Fitting a minibinder to a Thermococcus phosphoserine phosphatase

On the surface of phosphoserine phosphatase from Thermococcus, an exposed strand edge runs beside a patch of nonpolar and aromatic side chains fringed with charged ones. Our 65-residue minibinder covers this area with two helices and a short strand that pairs with the target's own. Every structure and binding effect described here comes from computation, not measurement.

Target sequence: MERIAFIDIEGTLTEYEFWNEIANYVEKGNEIRELLYNGLRGEIDWFEGFMKRIELIKGVDKKLILKASQKLELQPQARELVELLKSEGFYVVLVSGGFKEVVKKALTYTNANMLIANKLLFKDGKVCGVYLSFRSKDEILDRFSAERSFVLAIGDGSNDIPMFKRANVSIAVGNNKKAIEHADFNANNLDELIKLVSEVLENGVEIRRGYALPQEGTLETP

Starting binder: MRRKRLSREERIRLLREGQELLERWEREVDRAIEDAIETGGNLVVVAASDSLLTQAISIFVRVIR

Backbone model:
């Protein structure tokens, strides 16, 4: 049985959030922050809020986007987490609603197997649009045919709930109330997350915990 | 029926095939982006076909243990 981990980046493997950072450089920054937080808390539709934030940065100079993106730093524990998962036979997929140019260092730093992210588009050096890899994260799990695999999902916000619902095991990181309510487990930080993952994998988490897969395919151990 | 084990040579071949599919997919995405930007409009939104990506993913998942 294949093992696949889907891990959010911003807010999960980082303290950094691109939208908070770019908000420091643009006139409509407070509106951007409001849309971000309401979306993360589940108070507005995540995708609608995301598209409104894109609209608010239309025409922003690429140099400002790059300046904001340079502030992203991965926590050292992010590499440790990915190494642990790979040593346990997981194919590790980083799934971000953020932008590839902003988050691509996460792939290199953690040595994950794949990164799936959106892309910010530029014309004449200014933001003109977006390339969407997905509208909701569960679309990514569908592409992996994840129903035939053991799926671990890790994230921090309401936008991660769609992948939590498709996972065999889901872990919310941090203190987002709505994400925690829809996850099987919660860790306050990456150090606790690594310990929790180690315990779950060593103890052989059982599907009988009352949050079985939405649709169980044939899940067989070799 | 038990799943057939992959030889080392077959794993290498499949990894190469998956990589070629990813490269083709990236070219299709780049083309779609270029076409959309050139056409223009108030806000450019692109969602390219991911059939090639799905095929590559199925190969990569198959070759992991």
């Amino acid at each position: 049985m294949e093992r696949i981990a889907f891990i959010d980046i911003e807010g999960t493997l980082t303290e950094y959030e691109f939208w908070n950072e770019i908000a420091n450089y643009v006139e409509k920054g407070n509106e951007i922050r409001e849309l971000l937080y309401n979306g993360l808390r589940g108070e507005i539709d995540w995708f609608e809020g995301f598209m409104k934030r894109i609209e608010l940065i239309k025409g922003v100079d690429k140099k400002l986007i790059l300046k904001a993106s340079q502030k992203l730093e991965l926590q050292p524990q992010a590499r440790e987490l990915v190494e642990l998962l790979k040593s346990e036979g997981f194919y590790v997929v980083l799934v971000s609603g953020g932008f590839k140019e902003v988050v691509k260092k996460a792939l290199t730093y953690t040595n994950a197997n794949m990164l799936i992210a959106n892309k910010l588009l530029f014309k004449d050096g200014k933001v003109c649009g977006v390339y969407l890899s997905f509208r909701s994260k569960d679309e990514i799990l569908d592409r992996f045919s994840a129903e035939r695999s053991f799926v671990l999902a890790i994230g921090d916000g309401s936008n991660d709930i769609p992948m939590f619902k498709r996972a065999n095991v889901s872990i919310a990181v941090g203190n987002n109330k709505k994400a925690i309510e829809h996850a099987d487990f919660n860790a306050n930080n990456l150090d606790e997350l690594i310990k929790l993952v180690s315990e779950v994998l060593e103890n052989g988490v059982e599907i009988r915990r009352g949050y079985a897969l939405p649709q169980e395919g044939t899940l067989e151990t070799p | 029926m038990r799943r057939k084990r992959l030889s080392r040579e077959e794993r290498i071949r499949l990894l190469r095939e998956g990589q070629e599919l990813l490269e083709r997919w990236e070219r299709e995405v780049d083309r779609a982006i270029e076409d959309a930007i050139e056409t223009g409009g108030n806000l450019v939104v692109v969602a390219a076909s991911d059939s090639l990506l799905t095929q590559a993913i199925s190969i990569f998942v198959r070759v992991i243990r």

Each mutant is built on the baseline, the best design so far, and compared with it. All replacements are in the binder.

What happens with Arg3Lys and Trp25Ala together? Arg3, in the opening loop, only grazes target Glu2, and Trp25, in the first helix, just brushes target Tyr131.

Prediction: The pair is harmless, and the baseline stays. Neither new residue keeps a steady contact, suggesting that the old contacts matter little. Elsewhere, new contacts include a backbone hydrogen bond from binder Ala48 to target Leu132.

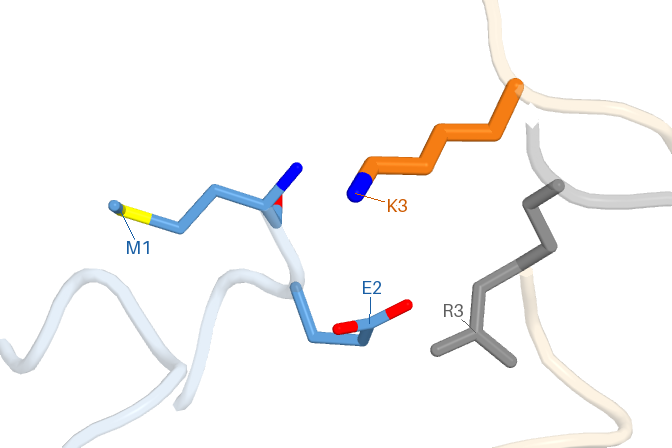
Arg3Lys near target Met1 and Glu2, with the old binder overlaid on the new pose; the old side chain is gray, the new one orange and target residues blue. Throughout, dashed lines are the polar contacts of just the one model drawn; a bond that most other predictions lack is treated as absent in the text.

How does the second helix take Leu53His and Ile57Val? Leu53 lightly touches target Arg143, while Ile57 rests against target Met114 and Phe144.

Prediction: Together they are very harmful, leaving no reliable pose. Shortening one nonpolar side chain and making another more polar may loosen the helix's fit, but their effects cannot be separated.

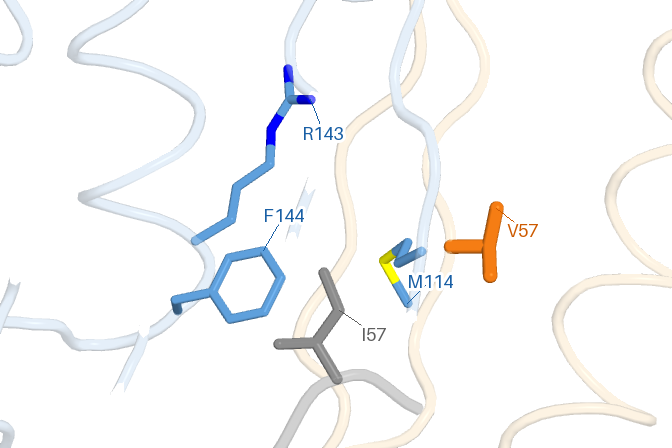
Ile57Val, overlaid on the baseline pose, beside target Met114, Arg143 and Phe144.

What about Ile37Leu with Asn42His? Ile37, in the first helix, lies against target Lys123 and Cys128, and loop residue Asn42 makes a backbone hydrogen bond to target Lys58.

Prediction: This combination is very harmful, and the binder's placement becomes uncertain. The approach to its strand may be disturbed, though either replacement could be responsible.

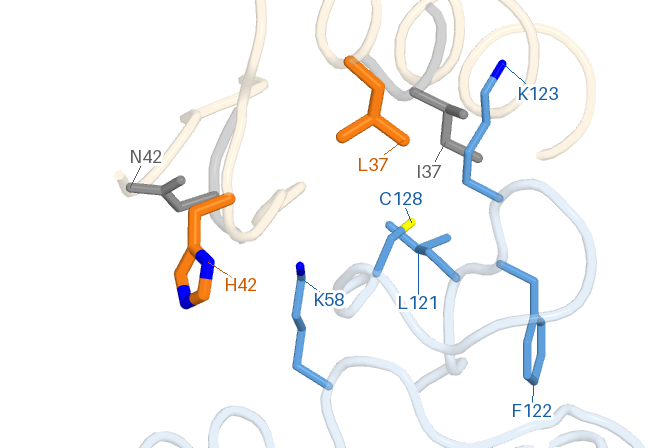
Asn42His and Ile37Leu with target Lys58, Lys123 and Cys128.

What does Trp25Leu do alone, at the helix position that skims target Tyr131?

Prediction: It is harmful, with no dependable pose. Since alanine is tolerated here alongside Arg3Lys, losing the ring is an unlikely cause, and the contacts offer no explanation.

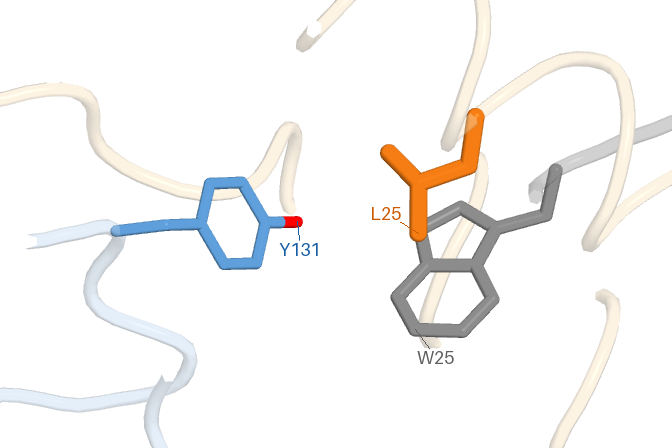
Trp25Leu beside target Tyr131.

How does Phe60Tyr fare? It adds a hydroxyl to a second-helix ring that sits against target Tyr91 and Met114.

Prediction: The replacement is harmful. Tyrosine keeps both neighbors, and binder Arg65 gains contact with target Glu2, so the cost may lie in bringing a polar group into a largely nonpolar spot.

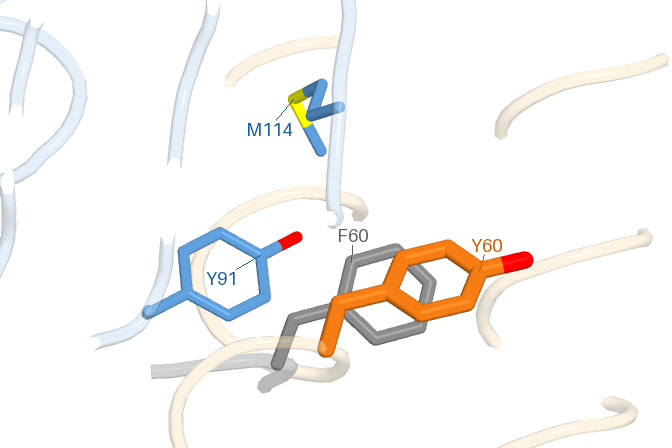
Phe60Tyr with target Tyr91 and Met114.

What if Leu53Asp puts a negative charge where leucine just reaches target Arg143?

Prediction: The effect is very harmful, and no trustworthy pose emerges. A nearby arginine does not guarantee a salt bridge. Aspartate is poor at forming helices and costly to bury, so leucine may be supporting the binder's own fold.

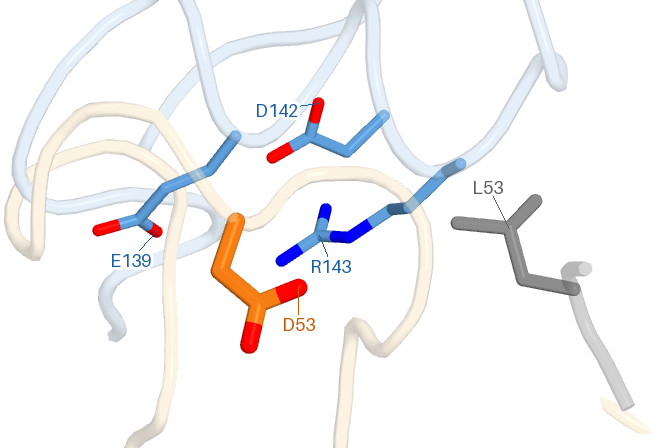
Leu53Asp, overlaid on the baseline pose, near target Glu139, Asp142 and Arg143.

What comes of Ile33Met plus Asp50Gln? Ile33, in the first helix, presses on target Leu121 and Tyr131, and loop residue Asp50 forms a salt bridge with target Arg143.

Prediction: The pair is harmful, leaving the pose unresolved. Glutamine lacks the charge for that bridge and methionine is more flexible than isoleucine; either could matter.

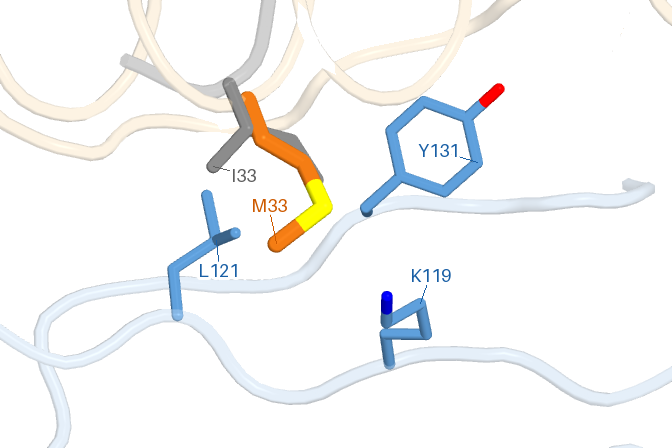
Ile33Met near target Lys119, Leu121 and Tyr131.

And what if Ile33Lys and Asp50Ser alter that same nonpolar contact and salt bridge?

Prediction: These are very harmful, again without a reliable pose. The acid is gone and a charge now occupies a nonpolar position, a plausible double cost, although neither mutant tests these sites separately.

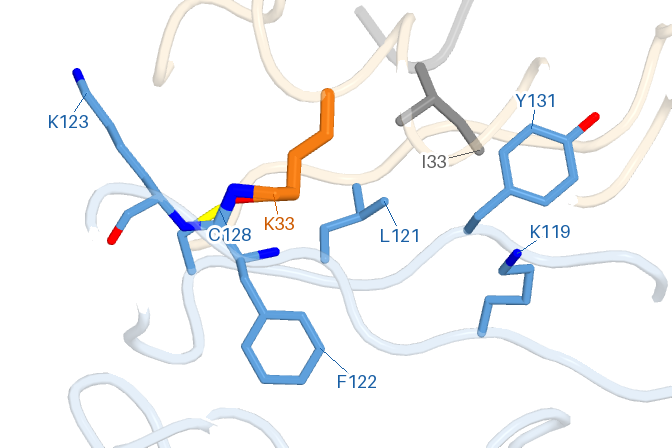
Ile33Lys with target residues including Lys119, Leu121 and Tyr131.

What follows from enlarging two valines with Val29Leu and Val46Ile? Both touch target Tyr131, Val29 from the first helix and Val46 from the strand, where its backbone hydrogen-bonds to target Val130 and Leu132.

Prediction: The change is very harmful, and the binder cannot be placed with confidence. The space around target Tyr131 may be too tight for one or both larger side chains.

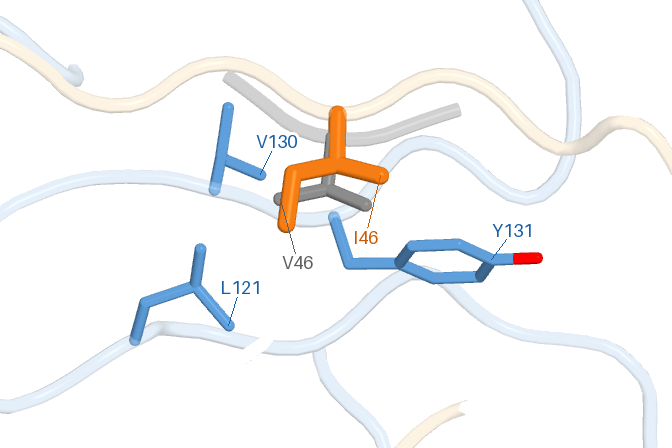
Val46Ile beside target Leu121, Val130 and Tyr131.

How does Leu43Trp play out in the loop before the strand, where leucine contacts target Ile54 and Gly129?

Prediction: It is very helpful, and this mutant becomes the baseline. Tryptophan keeps both contacts and adds target Glu55, Lys58 and Cys128. Its broad ring probably fills space between the target's helix and strand that leucine leaves open. Farther away, binder Phe60 loses touch with target Met114.

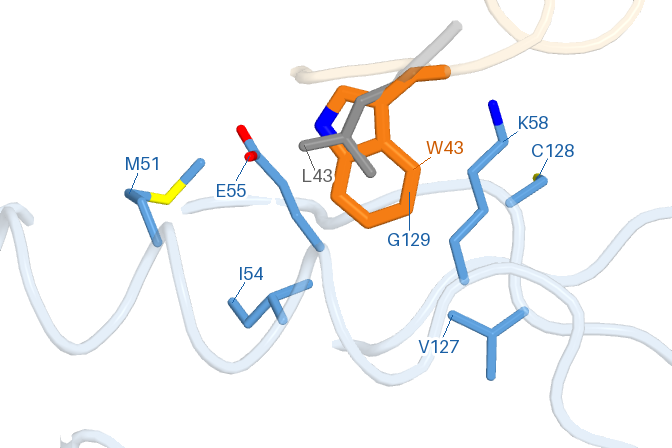
Leu43Trp among target Ile54, Glu55, Lys58, Cys128 and Gly129.

What do two asparagines, Arg3Asn and Ile64Asn, bring? Arg3 now grazes target Met1, and Ile64, at the end of the second helix, leans on target Tyr91.

Prediction: The pair is helpful, and both join the baseline. Asn3 has no steady contact, while Asn64 stays against target Tyr91 and hydrogen-bonds to the backbone of target Gly89 and Phe90. Binder Phe60 also regains target Met114. The new bonds are a plausible reason, though neither replacement is tested alone here.

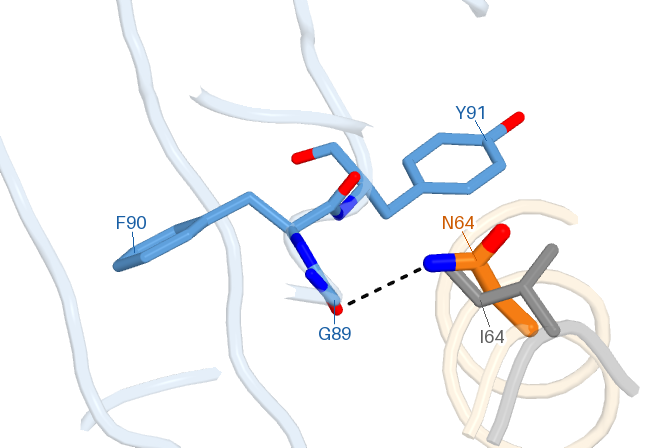
Ile64Asn with target Gly89, Phe90 and Tyr91.

What about Ile37Leu paired with Ser49Pro? Ile37 still meets target Lys123 and Cys128, while loop residue Ser49 has no lasting target contact.

Prediction: These are harmless, but are not carried forward. Leu37 trades its packing for a backbone hydrogen bond to target Lys123, binder Gly41 gains one too, and Pro49 finds no partner. This casts suspicion on Asn42His in the earlier pairing, although the baseline has since changed.

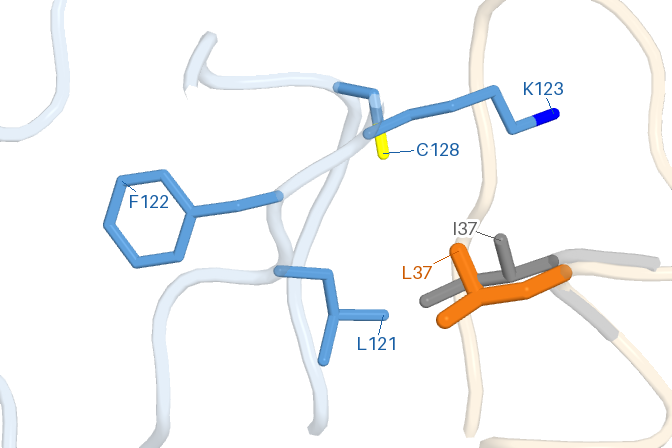
Ile37Leu near target Leu121, Phe122, Lys123 and Cys128.

What happens when Phe60Arg swaps the ring against target Tyr91 and Met114 for a charged chain?

Prediction: The swap is very harmful. Arginine touches and hydrogen-bonds to target Tyr91 and bonds to the backbone of target Asn113, but leaves target Met114. As with tyrosine, shielding a polar group from water here may cost more than it returns.

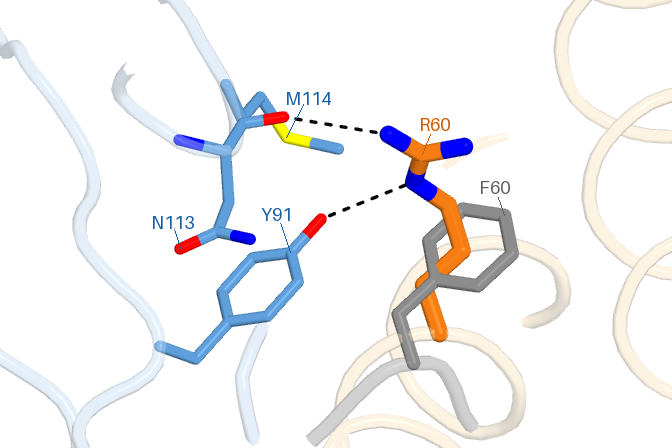
Phe60Arg with target Tyr91, Asn113 and Met114.

How does the loop after the strand respond to Ala47Glu and Ala48His? Ala47 scarcely reaches target Leu132, and Ala48 sits on target Tyr131.

Prediction: Together they are helpful, and both enter the baseline. Glu47 lies along target Leu132 and forms a salt bridge with target Arg135, while His48 keeps target Tyr131. Binder Asp30 gains a bridge to target Lys119, though a few nonpolar contacts disappear elsewhere. Added charge pairing may explain the gain, but the credit belongs to the pair.

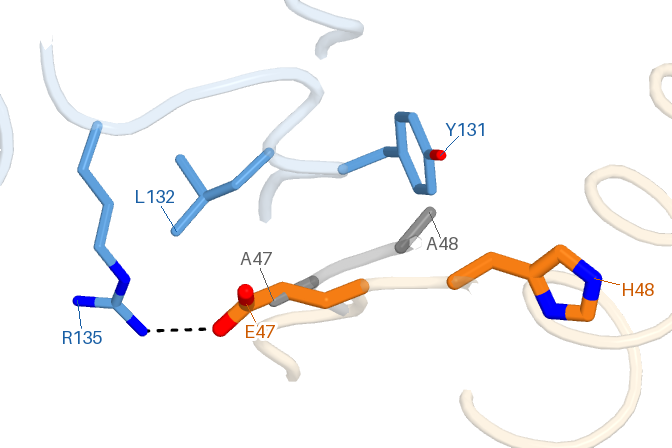
Ala47Glu and Ala48His beside target Tyr131, Leu132 and Arg135.

What is the effect of Met1Val with Phe60Leu? The binder's Met1 has no stable target contact, and Phe60 rests on target Tyr91 and Met114.

Prediction: This pair is harmless, leaving the baseline unchanged. Val1 stays free, Leu60 keeps only target Tyr91, and binder His48 loses target Tyr131. Set beside tyrosine and arginine, leucine suggests that being nonpolar matters more at position 60 than having a ring.

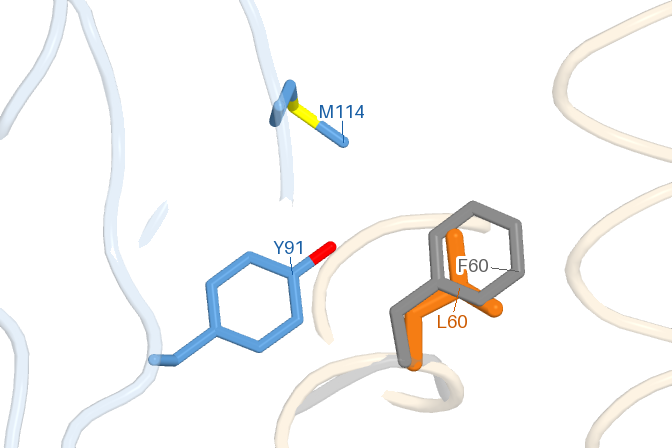
Phe60Leu with target Tyr91 and Met114.

What does Asn3Arg do by restoring the original residue where asparagine has no steady partner?

Prediction: The reversal is harmless and is not kept. Arg3 forms a salt bridge with target Glu2, perhaps too exposed to add much. That points to Ile64Asn as the likely source of the earlier gain.

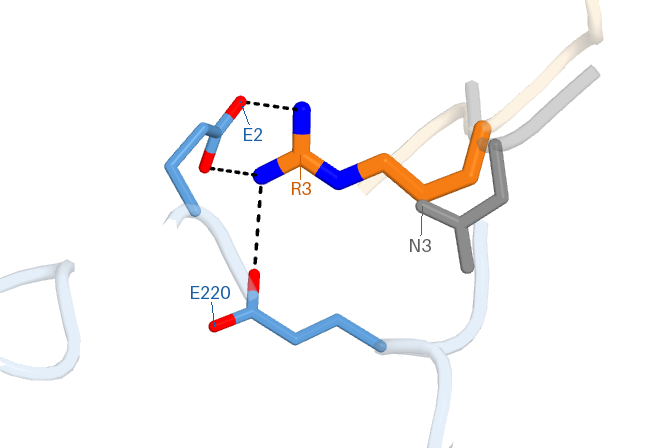
Asn3Arg near target Glu2 and Glu220.

The best design overall carries Arg3Asn, Leu43Trp, Ala47Glu, Ala48His and Ile64Asn. It is predicted to be far better than the start, with a confidently modelled interface.

Final binder: MRNKRLSREERIRLLREGQELLERWEREVDRAIEDAIETGGNWVVVEHSDSLLTQAISIFVRVNR

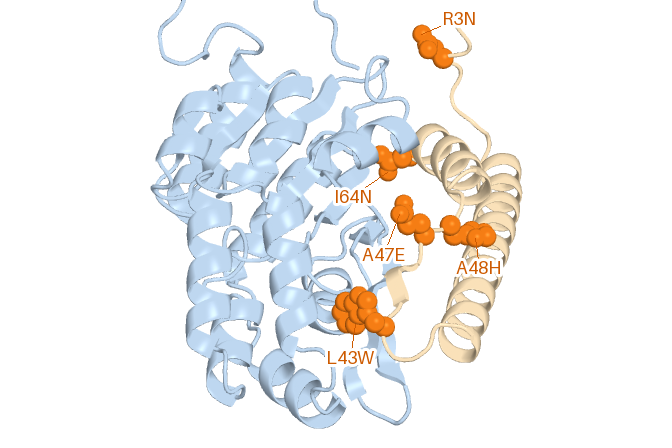
The final complex, with the target pale blue, the binder pale orange and side chains that differ from the start as orange spheres.

The predictions favor a binder whose Val44 and Val46 pair backbone to backbone with target Cys128, Val130 and Leu132, with compact nonpolar side chains at binder positions 29, 33 and 46 around target Tyr131. The clearest gain comes from tryptophan at binder position 43, spanning the target's helix and strand. Along the second helix, they favor keeping Leu53, Ile57 and Val61, with phenylalanine or leucine at position 60.

Polar groups are favored where they have partners at the rim: Asn64 by the backbone of target Gly89, Glu47 (introduced with His48) by target Arg135, and Asp50 by target Arg143. The predictions argue against polar or charged groups at binder position 60, aspartate at 53, leucine at 25, enlarging 29 and 46 together, and changing Ile33 while removing the acid at 50. Histidine at 42 also deserves caution.